Editing an antibody Fv against a DUF1801 domain-containing protein

The target is a DUF1801 domain-containing protein from a Euryarchaeota archaeon.

Target sequence: MKNDKFVFLWSQIVELVKLECEGLNIIREQPGDLRIETLEGRPFVTIRIQRRHVGVYLLPLYYHQHLITKYIDELRKGKTTLYFTQNTNVDEVEIRNLIQNCRTMIGRY

Starting Fv, with its heavy (HC) and light (LC) chains each numbered sequentially: VH: EVQLQQSGPELEKPGASVKISCMASGYTFTADYINWVKQSNGKSLEWIGNIITWAGAARYNQKFKDKATLTVDKSSSTAYMQLKSLTSEDSAVYYCARQNIFKPSSPQDDYWGQGTSVTVSS VL: DIVMTQSPATLSVTPGDRVSLSCRASQSISKYLHWYQQKSHESPRLLIKYASKSGIPSRFSGSGSGSDFTLSINSVEPEDVGVYYCQNVLNSQYTFGSGTKLEIK

Here is the predicted structure of the unmutated complex.
Amino acid sequence: MKNDKFVFLWSQIVELVKLECEGLNIIREQPGDLRIETLEGRPFVTIRIQRRHVGVYLLPLYYHQHLITKYIDELRKGKTTLYFTQNTNVDEVEIRNLIQNCRTMIGRY
Amino acid sequence: EVQLQQSGPELEKPGASVKISCMASGYTFTADYINWVKQSNGKSLEWIGNIITWAGAARYNQKFKDKATLTVDKSSSTAYMQLKSLTSEDSAVYYCARQNIFKPSSPQDDYWGQGTSVTVSS
Amino acid sequence: DIVMTQSPATLSVTPGDRVSLSCRASQSISKYLHWYQQKSHESPRLLIKYASKSGIPSRFSGSGSGSDFTLSINSVEPEDVGVYYCQNVLNSQYTFGSGTKLEIK
């Protein structure tokens, strides 16, 4: 059974994230699983199709909670993980701003 | 060399169906959207829908959801669009266009097919 | 639906001119705007993604954010004749403008 109910959601999020991640180190880039590190090898963002959601894992958020808006906080499960479901209203500007702001924290986490 | 090669012109009667093919070559077909675009009267452009090539999942502009059906055949690297219940309003040129999911900032990776003319005569 | 309005409808220029083509969205789309060129008897070609300052070739550039956008050509060449379309891409709502025809006088 293919898990294709999240393929558009994952792909949309990947495009938004990749717009802000030029020059970073891509560790995995395949359908359903994108993993990016800093050039120094620290985890930055991972985007995976999971059984019931698309997960966006952002290590900078563990150390820099002040980057979190109300919209992002409603998506959060724990400190570093955003959960997107089929019912999530994807705010592309909010997501890109978050990734861009997390990128400015490279070297501070 | 990257190419999207579309099937040839179609001339059909009202009520018929057509299926347009879009064959990809020169790149890995499994990490894209293939978008379909209608051009009417040589100017008006309308997005019909797209399909994710690695999963075969499609979505549609609401205007076209009862008109168009998008599919892929990964083994032949070919996307298809079927238009049903043709009317004169469907006479247009139809394009397929690649959208590279992993290179969203690069216009050089987003190729268009040459277009397929569909003419619906009375 | 977001309506994309392009002006002027036709622009007649001399090779070497610096020209600007306007695209206006009926509501804010941030920088979620693409520009295409379509030469006679050809398919559209993507010039600029996300209102980028840099296009391909480099004489093409984008500017603007929100609802007002500009495509600039800093020195028009004869091969630039064609129709230029803007496209909203915010939230996967792909709406095209009606186009601006660029021609040589």

Every structure and binding effect described here is a computed prediction, and nothing has been measured.

What does HC p.Arg59His do to the starting design? It brings a large predicted loss. HC Arg59, in CDR-H2, lies against Phe8 on a target helix, and with histidine the complex can no longer be placed reliably. Arginine's long stem and flat, charged tip suit an aromatic ring, and the shorter histidine may be unable to take over that role.

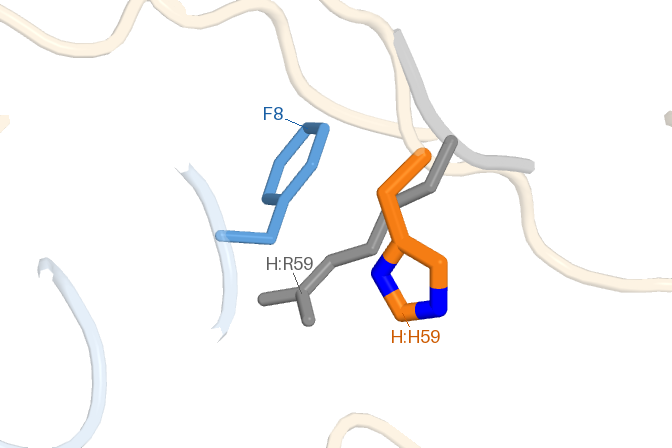
HC p.Arg59His, superimposed on the earlier pose beside target Phe8, with the old side chain gray, the new one orange and the target blue. Each close-up shows one of several predicted models, with close polar atoms joined by dashes; some don't hold up in repeat predictions, and the text doesn't count them.

How does HC p.Arg59Ser compare? This candidate is far inferior by the score. Again the model finds no dependable binding arrangement. Serine offers very little surface with which to cover target Phe8, which fits the idea that reach matters here. The starting design remains the current lead.

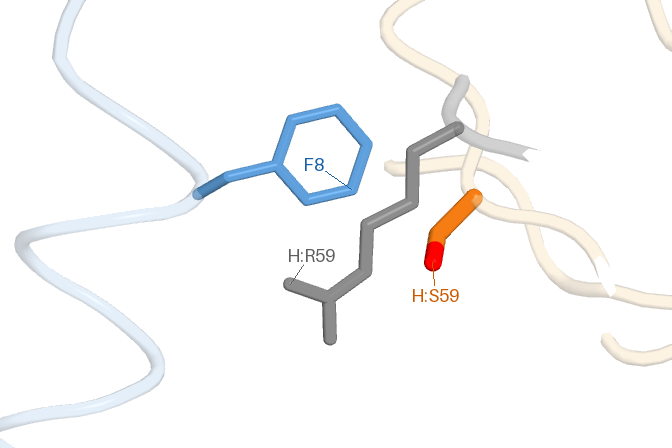
HC p.Arg59Ser near target Phe8.

What follows from LC p.Asn91His? The modelled interaction gets much weaker. LC Asn91, in CDR-L3, rests against target Glu92 and hydrogen-bonds to it through its own backbone. Histidine only grazes Glu92, and the bond disappears. The bulkier ring may shift the loop out of position.

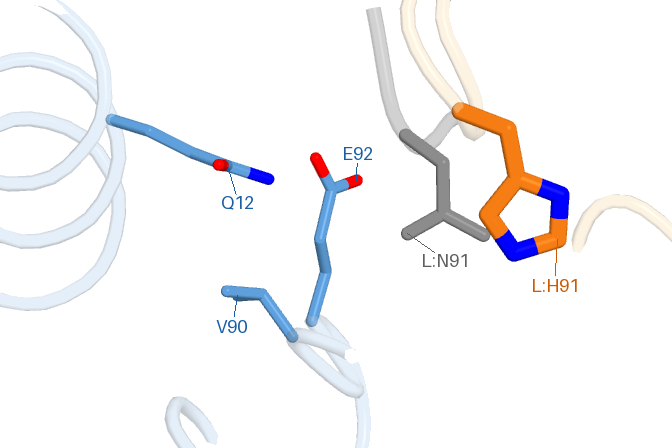
LC p.Asn91His with target Gln12, Val90 and Glu92.

What is the effect of HC p.Thr30Asn? It gives a predicted gain, and this candidate becomes the current lead. The position lies in CDR-H1 at the rim of the interface, where threonine and asparagine alike only brush Pro31 in a target loop. These contacts do not explain the improvement.

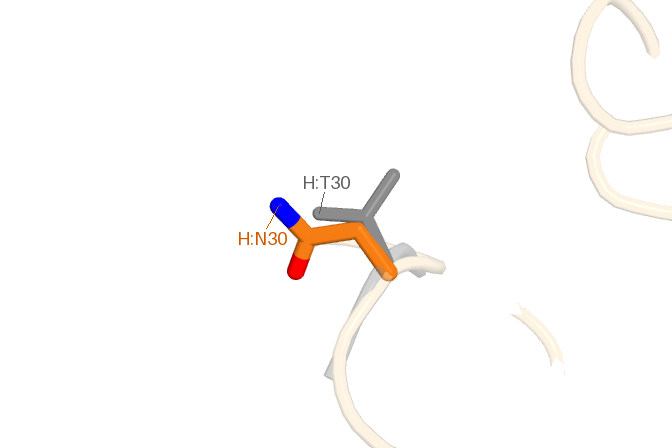
HC p.Thr30Asn, with no target residue near enough to be drawn.

How does the current lead respond to HC p.Tyr33Gln? The edit is predicted to destabilize the complex. HC Tyr33, in CDR-H1, spans Phe8, Ser11 and Glu15 along the target helix and hydrogen-bonds to Glu15. Glutamine keeps just a faint touch on Ser11. LC Tyr50 picks up a hydrogen bond to Glu15, but this apparently cannot make up for the broad aromatic surface that is removed.

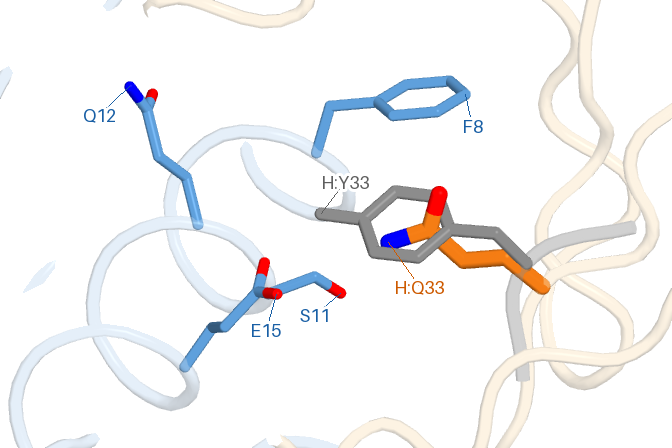
HC p.Tyr33Gln with target Phe8, Ser11, Gln12 and Glu15.

What happens with HC p.Pro104Ile? A large predicted loss results. Isoleucine at this CDR-H3 position meets the same target residues as proline: Glu15, Lys18 and Leu19. Around it, LC Tyr32 gains contact with target Leu16, but HC Tyr33 stops lying against Glu15, and HC Ile101 leaves Ser11 and Val14. The cost probably comes from a disturbance of the neighbors, which inspecting the edited residue alone would miss.

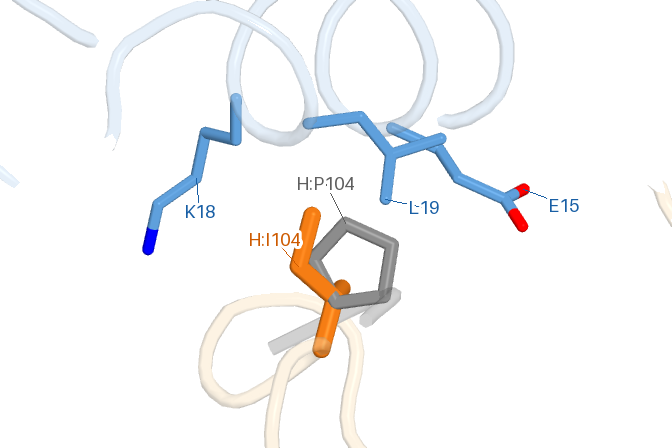
HC p.Pro104Ile with target Glu15, Lys18 and Leu19.

Where does HC p.Ile52Phe stand against the current lead? It is inferior by the score. HC Ile52, in CDR-H2, fits against both Val7 and Phe8 of the target, whereas phenylalanine keeps only Val7. New contacts link HC Ala31 to target Pro31, HC Tyr33 to Ser11 by a hydrogen bond, and HC Ile101 to Trp10. Meanwhile HC Tyr33 loses its packing with Glu15, HC Trp54 with Trp10, and HC Ile101 with Val14. The larger ring seems to rearrange a patch that a branched side chain already fills well.

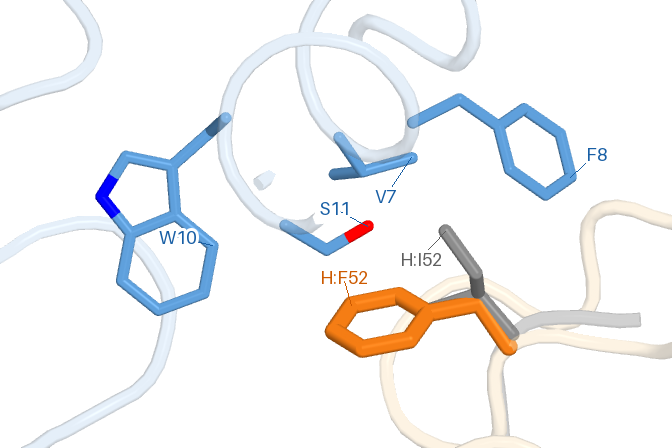
HC p.Ile52Phe with target Val7, Phe8, Trp10 and Ser11.

What comes of HC p.Ile101Lys? The edit is predicted to destabilize the complex severely. HC Ile101, in CDR-H3, sits against target Ser11 and Val14, and the lysine candidate has no trustworthy docked structure. Although target Glu15 is nearby, a flexible, charged side chain is probably a poor substitute for compact hydrophobic packing here.

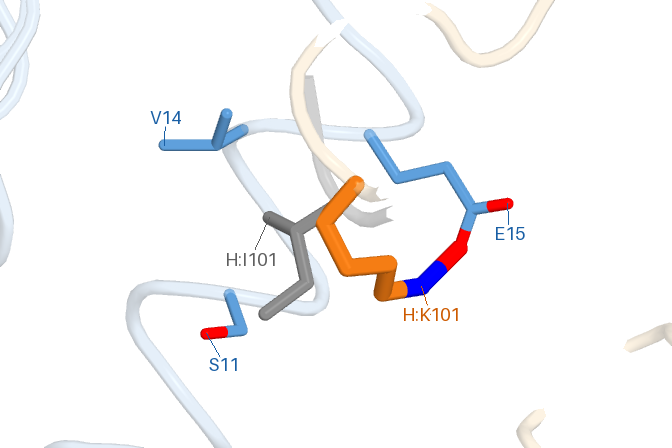
HC p.Ile101Lys with target Ser11, Val14 and Glu15.

How does HC p.Pro104Thr fare? The modelled interaction becomes far weaker. Threonine retains target Glu15 but gives up Lys18 and Leu19. HC Ile101 also loses Val14, and HC Ala57 loses the contact it has with target Asp4 in the current lead. LC Tyr32 gains contact with Leu16 and a hydrogen bond to the backbone of Glu92, without rescuing the candidate. A hydroxyl group plausibly suits Leu19 and the hydrocarbon stem of Lys18 less well than a nonpolar side chain does.

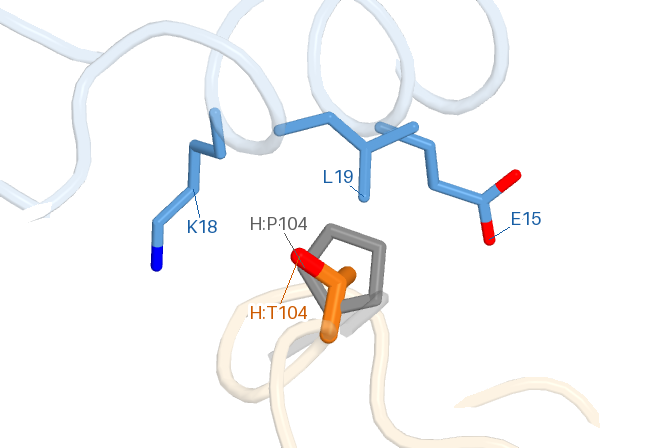
HC p.Pro104Thr with target Glu15, Lys18 and Leu19.

What does LC p.Asn91Leu bring? It brings a large predicted loss. Leucine still lies against target Glu92, but the backbone hydrogen bond is gone, as it is with histidine. Closeness to the carboxylate seems insufficient when the side chain is nonpolar and the loop no longer supplies that bond.

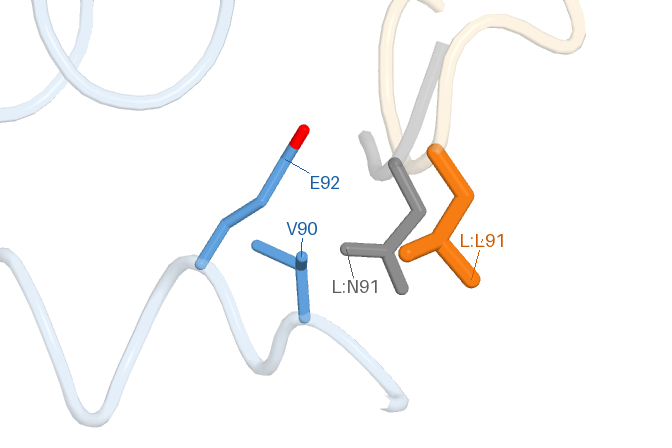
LC p.Asn91Leu with target Val90 and Glu92.

What about LC p.Asn91Ser? This candidate is inferior by the score, though by a smaller margin than the histidine and leucine candidates. Serine preserves the backbone hydrogen bond to target Glu92 but loses the packing, and HC Ala57 parts from target Asp4. Together, these edits suggest that the bond matters most and that asparagine is favored because it provides both bond and packing.

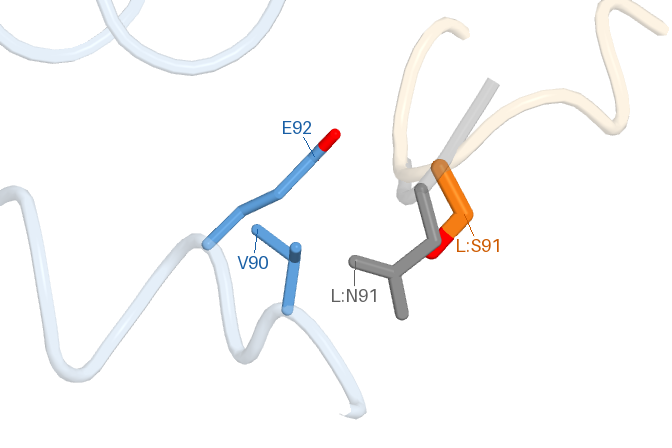
LC p.Asn91Ser with target Val90 and Glu92.

What is the result of HC p.Ala55Val + HC p.Arg59Phe + HC p.Phe102His + LC p.Val89Lys? The combination is predicted to destabilize the complex greatly. In the current lead, HC Ala55 in CDR-H2 touches target Val7, HC Arg59 covers Phe8, and LC Val89 in CDR-L3 skims Glu92. HC Phe102, in CDR-H3, nestles among Trp10, Val14, Glu29 and Gln30 while its backbone hydrogen-bonds to Lys18. The edited Fv cannot be positioned with confidence, and this candidate alone cannot show which edit is responsible.

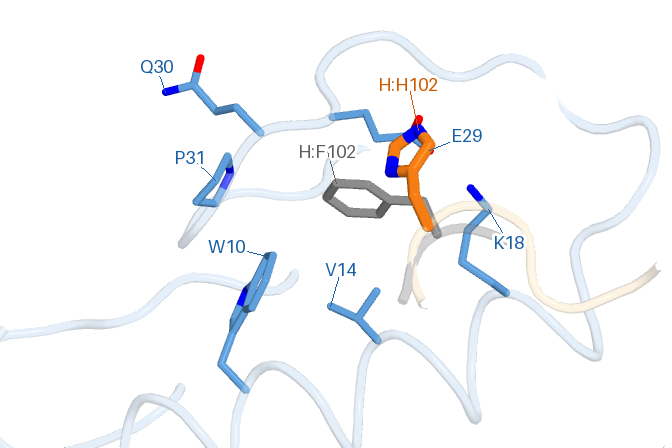
HC p.Phe102His, superimposed on the earlier pose, with target Trp10, Val14, Lys18, Glu29, Gln30 and Pro31.

What does HC p.Arg59Phe do by itself? It is far inferior by the score. Once more, no reliable pose emerges, so this edit could account for the preceding result, although its companions are not thereby cleared. Histidine, serine and phenylalanine all fall well short at this position. Offering target Phe8 another aromatic ring is evidently not enough, and arginine's length, charge or both may be what counts.

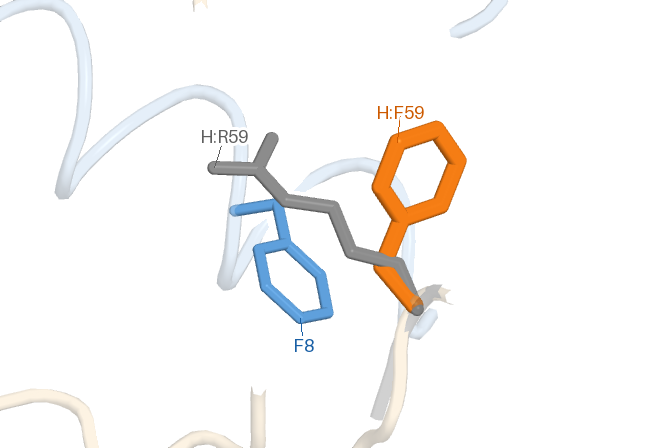
HC p.Arg59Phe, superimposed on the earlier pose, near target Phe8.

How does HC p.Trp54Phe affect the current lead? The modelled interaction gets stronger, and the edit is carried forward alongside HC Asn30. In CDR-H2, tryptophan contacts target Val7, Trp10, Pro31 and Ile49, and phenylalanine keeps all but Ile49. HC Tyr33 gains a hydrogen bond to target Ser11, and LC Tyr32 gains contact with Leu16. The smaller ring may preserve the useful hydrophobic fit while letting the rest of the Fv settle more favorably.

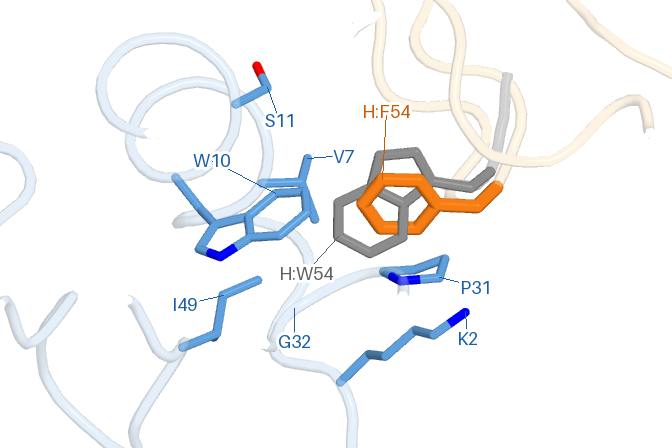
HC p.Trp54Phe with target residues including Val7, Trp10, Pro31 and Ile49.

What follows from LC p.Lys31Ile? Predicted binding is essentially unchanged, so the current lead stays. LC Lys31, in CDR-L1, has no lasting contact with the target. Isoleucine reaches target Arg96, but LC Asn91 loses its packing against Glu92, and the two changes may roughly cancel.

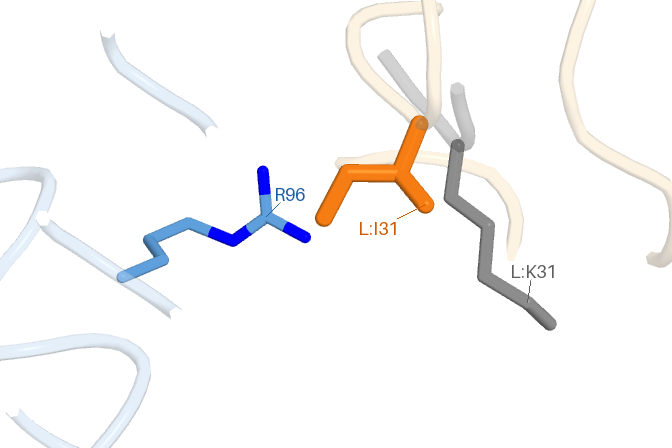
LC p.Lys31Ile near target Arg96.

How does HC p.Phe102Leu perform? The outcome is a predicted loss. Leucine keeps the backbone hydrogen bond to target Lys18 and the contact with Glu29, but gives up Trp10, Val14 and Gln30. HC Ile101 gains Glu15, while HC Tyr33 loses its hydrogen bond to Ser11. Hydrophobicity alone seems insufficient: the broad phenyl ring bridges the target's helix and adjacent strand in a way that leucine does not.

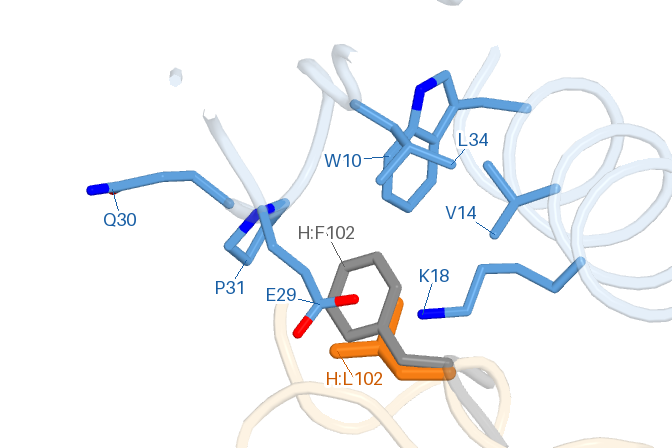
HC p.Phe102Leu with target residues including Trp10, Val14, Lys18, Glu29 and Gln30.

What is the effect of HC p.Gln99Lys + HC p.Pro104Val + LC p.Lys31Ile + LC p.Leu90His? This candidate is superior by the score and becomes the current lead. In CDR-H3, HC Lys99 gives up glutamine's hydrogen bond to target Glu15 and finds no steady partner, while HC Val104 keeps Lys18 and Leu19 but leaves Glu15. LC Ile31 now rests on target Leu19. In CDR-L3, where leucine only skimmed target Glu92, LC His90 lies against it and forms a hydrogen bond, a natural pairing of a polar ring with a carboxylate.

Elsewhere, LC Tyr50 gains a hydrogen bond to target Glu15 as HC Tyr33 loses both its bond and its packing there. HC Ile101 trades Val14 for Trp10, and HC Phe102 adds Leu34. No single edit can be credited, and LC p.Lys31Ile is neutral when tried alone. The result does show that HC Pro104 is replaceable in this setting, whether because valine is nonpolar yet smaller than isoleucine or because the other edits compensate.

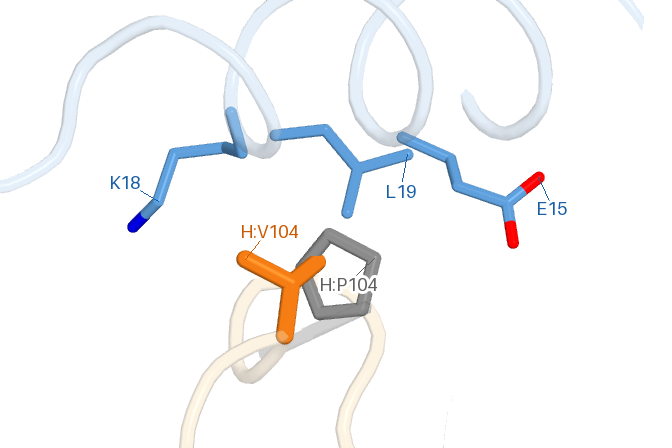
HC p.Pro104Val with target Glu15, Lys18 and Leu19.

The best design overall therefore carries HC p.Thr30Asn + HC p.Trp54Phe + HC p.Gln99Lys + HC p.Pro104Val + LC p.Lys31Ile + LC p.Leu90His. It shows a large predicted gain over the start, and its interface is modelled with confidence.

Final sequence: VH: EVQLQQSGPELEKPGASVKISCMASGYTFNADYINWVKQSNGKSLEWIGNIITFAGAARYNQKFKDKATLTVDKSSSTAYMQLKSLTSEDSAVYYCARKNIFKVSSPQDDYWGQGTSVTVSS VL: DIVMTQSPATLSVTPGDRVSLSCRASQSISIYLHWYQQKSHESPRLLIKYASKSGIPSRFSGSGSGSDFTLSINSVEPEDVGVYYCQNVHNSQYTFGSGTKLEIK

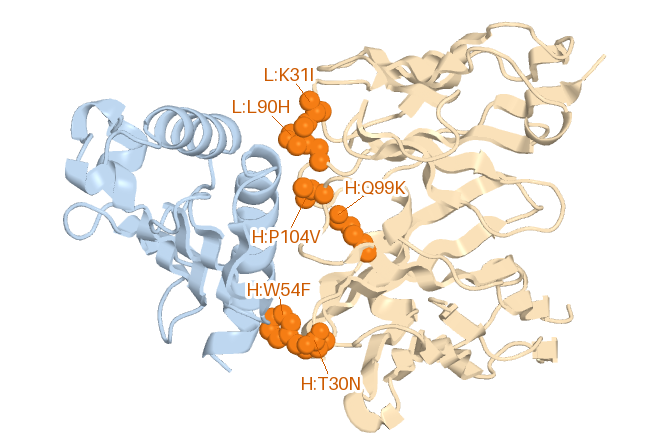
The whole final complex, with the target pale blue, the binder pale orange and the side chains that differ from the start as orange spheres.

For this target, the predictions favor well-fitted, largely nonpolar cover along the helical face from Val7 to Leu19. That means arginine at HC 59 over target Phe8, branched isoleucines at HC 52 and HC 101, and tyrosine at HC 33. Phenylalanine is preferred to tryptophan at HC 54, beside target Val7, Trp10 and Pro31, and to leucine at HC 102, between helix and strand. HC 104 appears to need a compact nonpolar residue against target Lys18 and Leu19: proline, or valine with its accompanying edits. Asparagine is favored at HC 30 for reasons that remain unclear.

The predictions also favor polar partners for the target's glutamates. In the final model, Glu15 hydrogen-bonds to LC Tyr50, Glu22 has a hydrogen bond with HC Ser105 and a salt bridge with LC Lys53, and Glu92 hydrogen-bonds to LC Tyr32 and LC His90. Asparagine outperforms every alternative tried at LC 91. The changes to avoid, by these predictions, are replacing HC Arg59, putting lysine at HC 101, enlarging HC Ile52 to phenylalanine, removing the ring from HC 33 or HC 102, and introducing isoleucine or threonine alone at HC 104.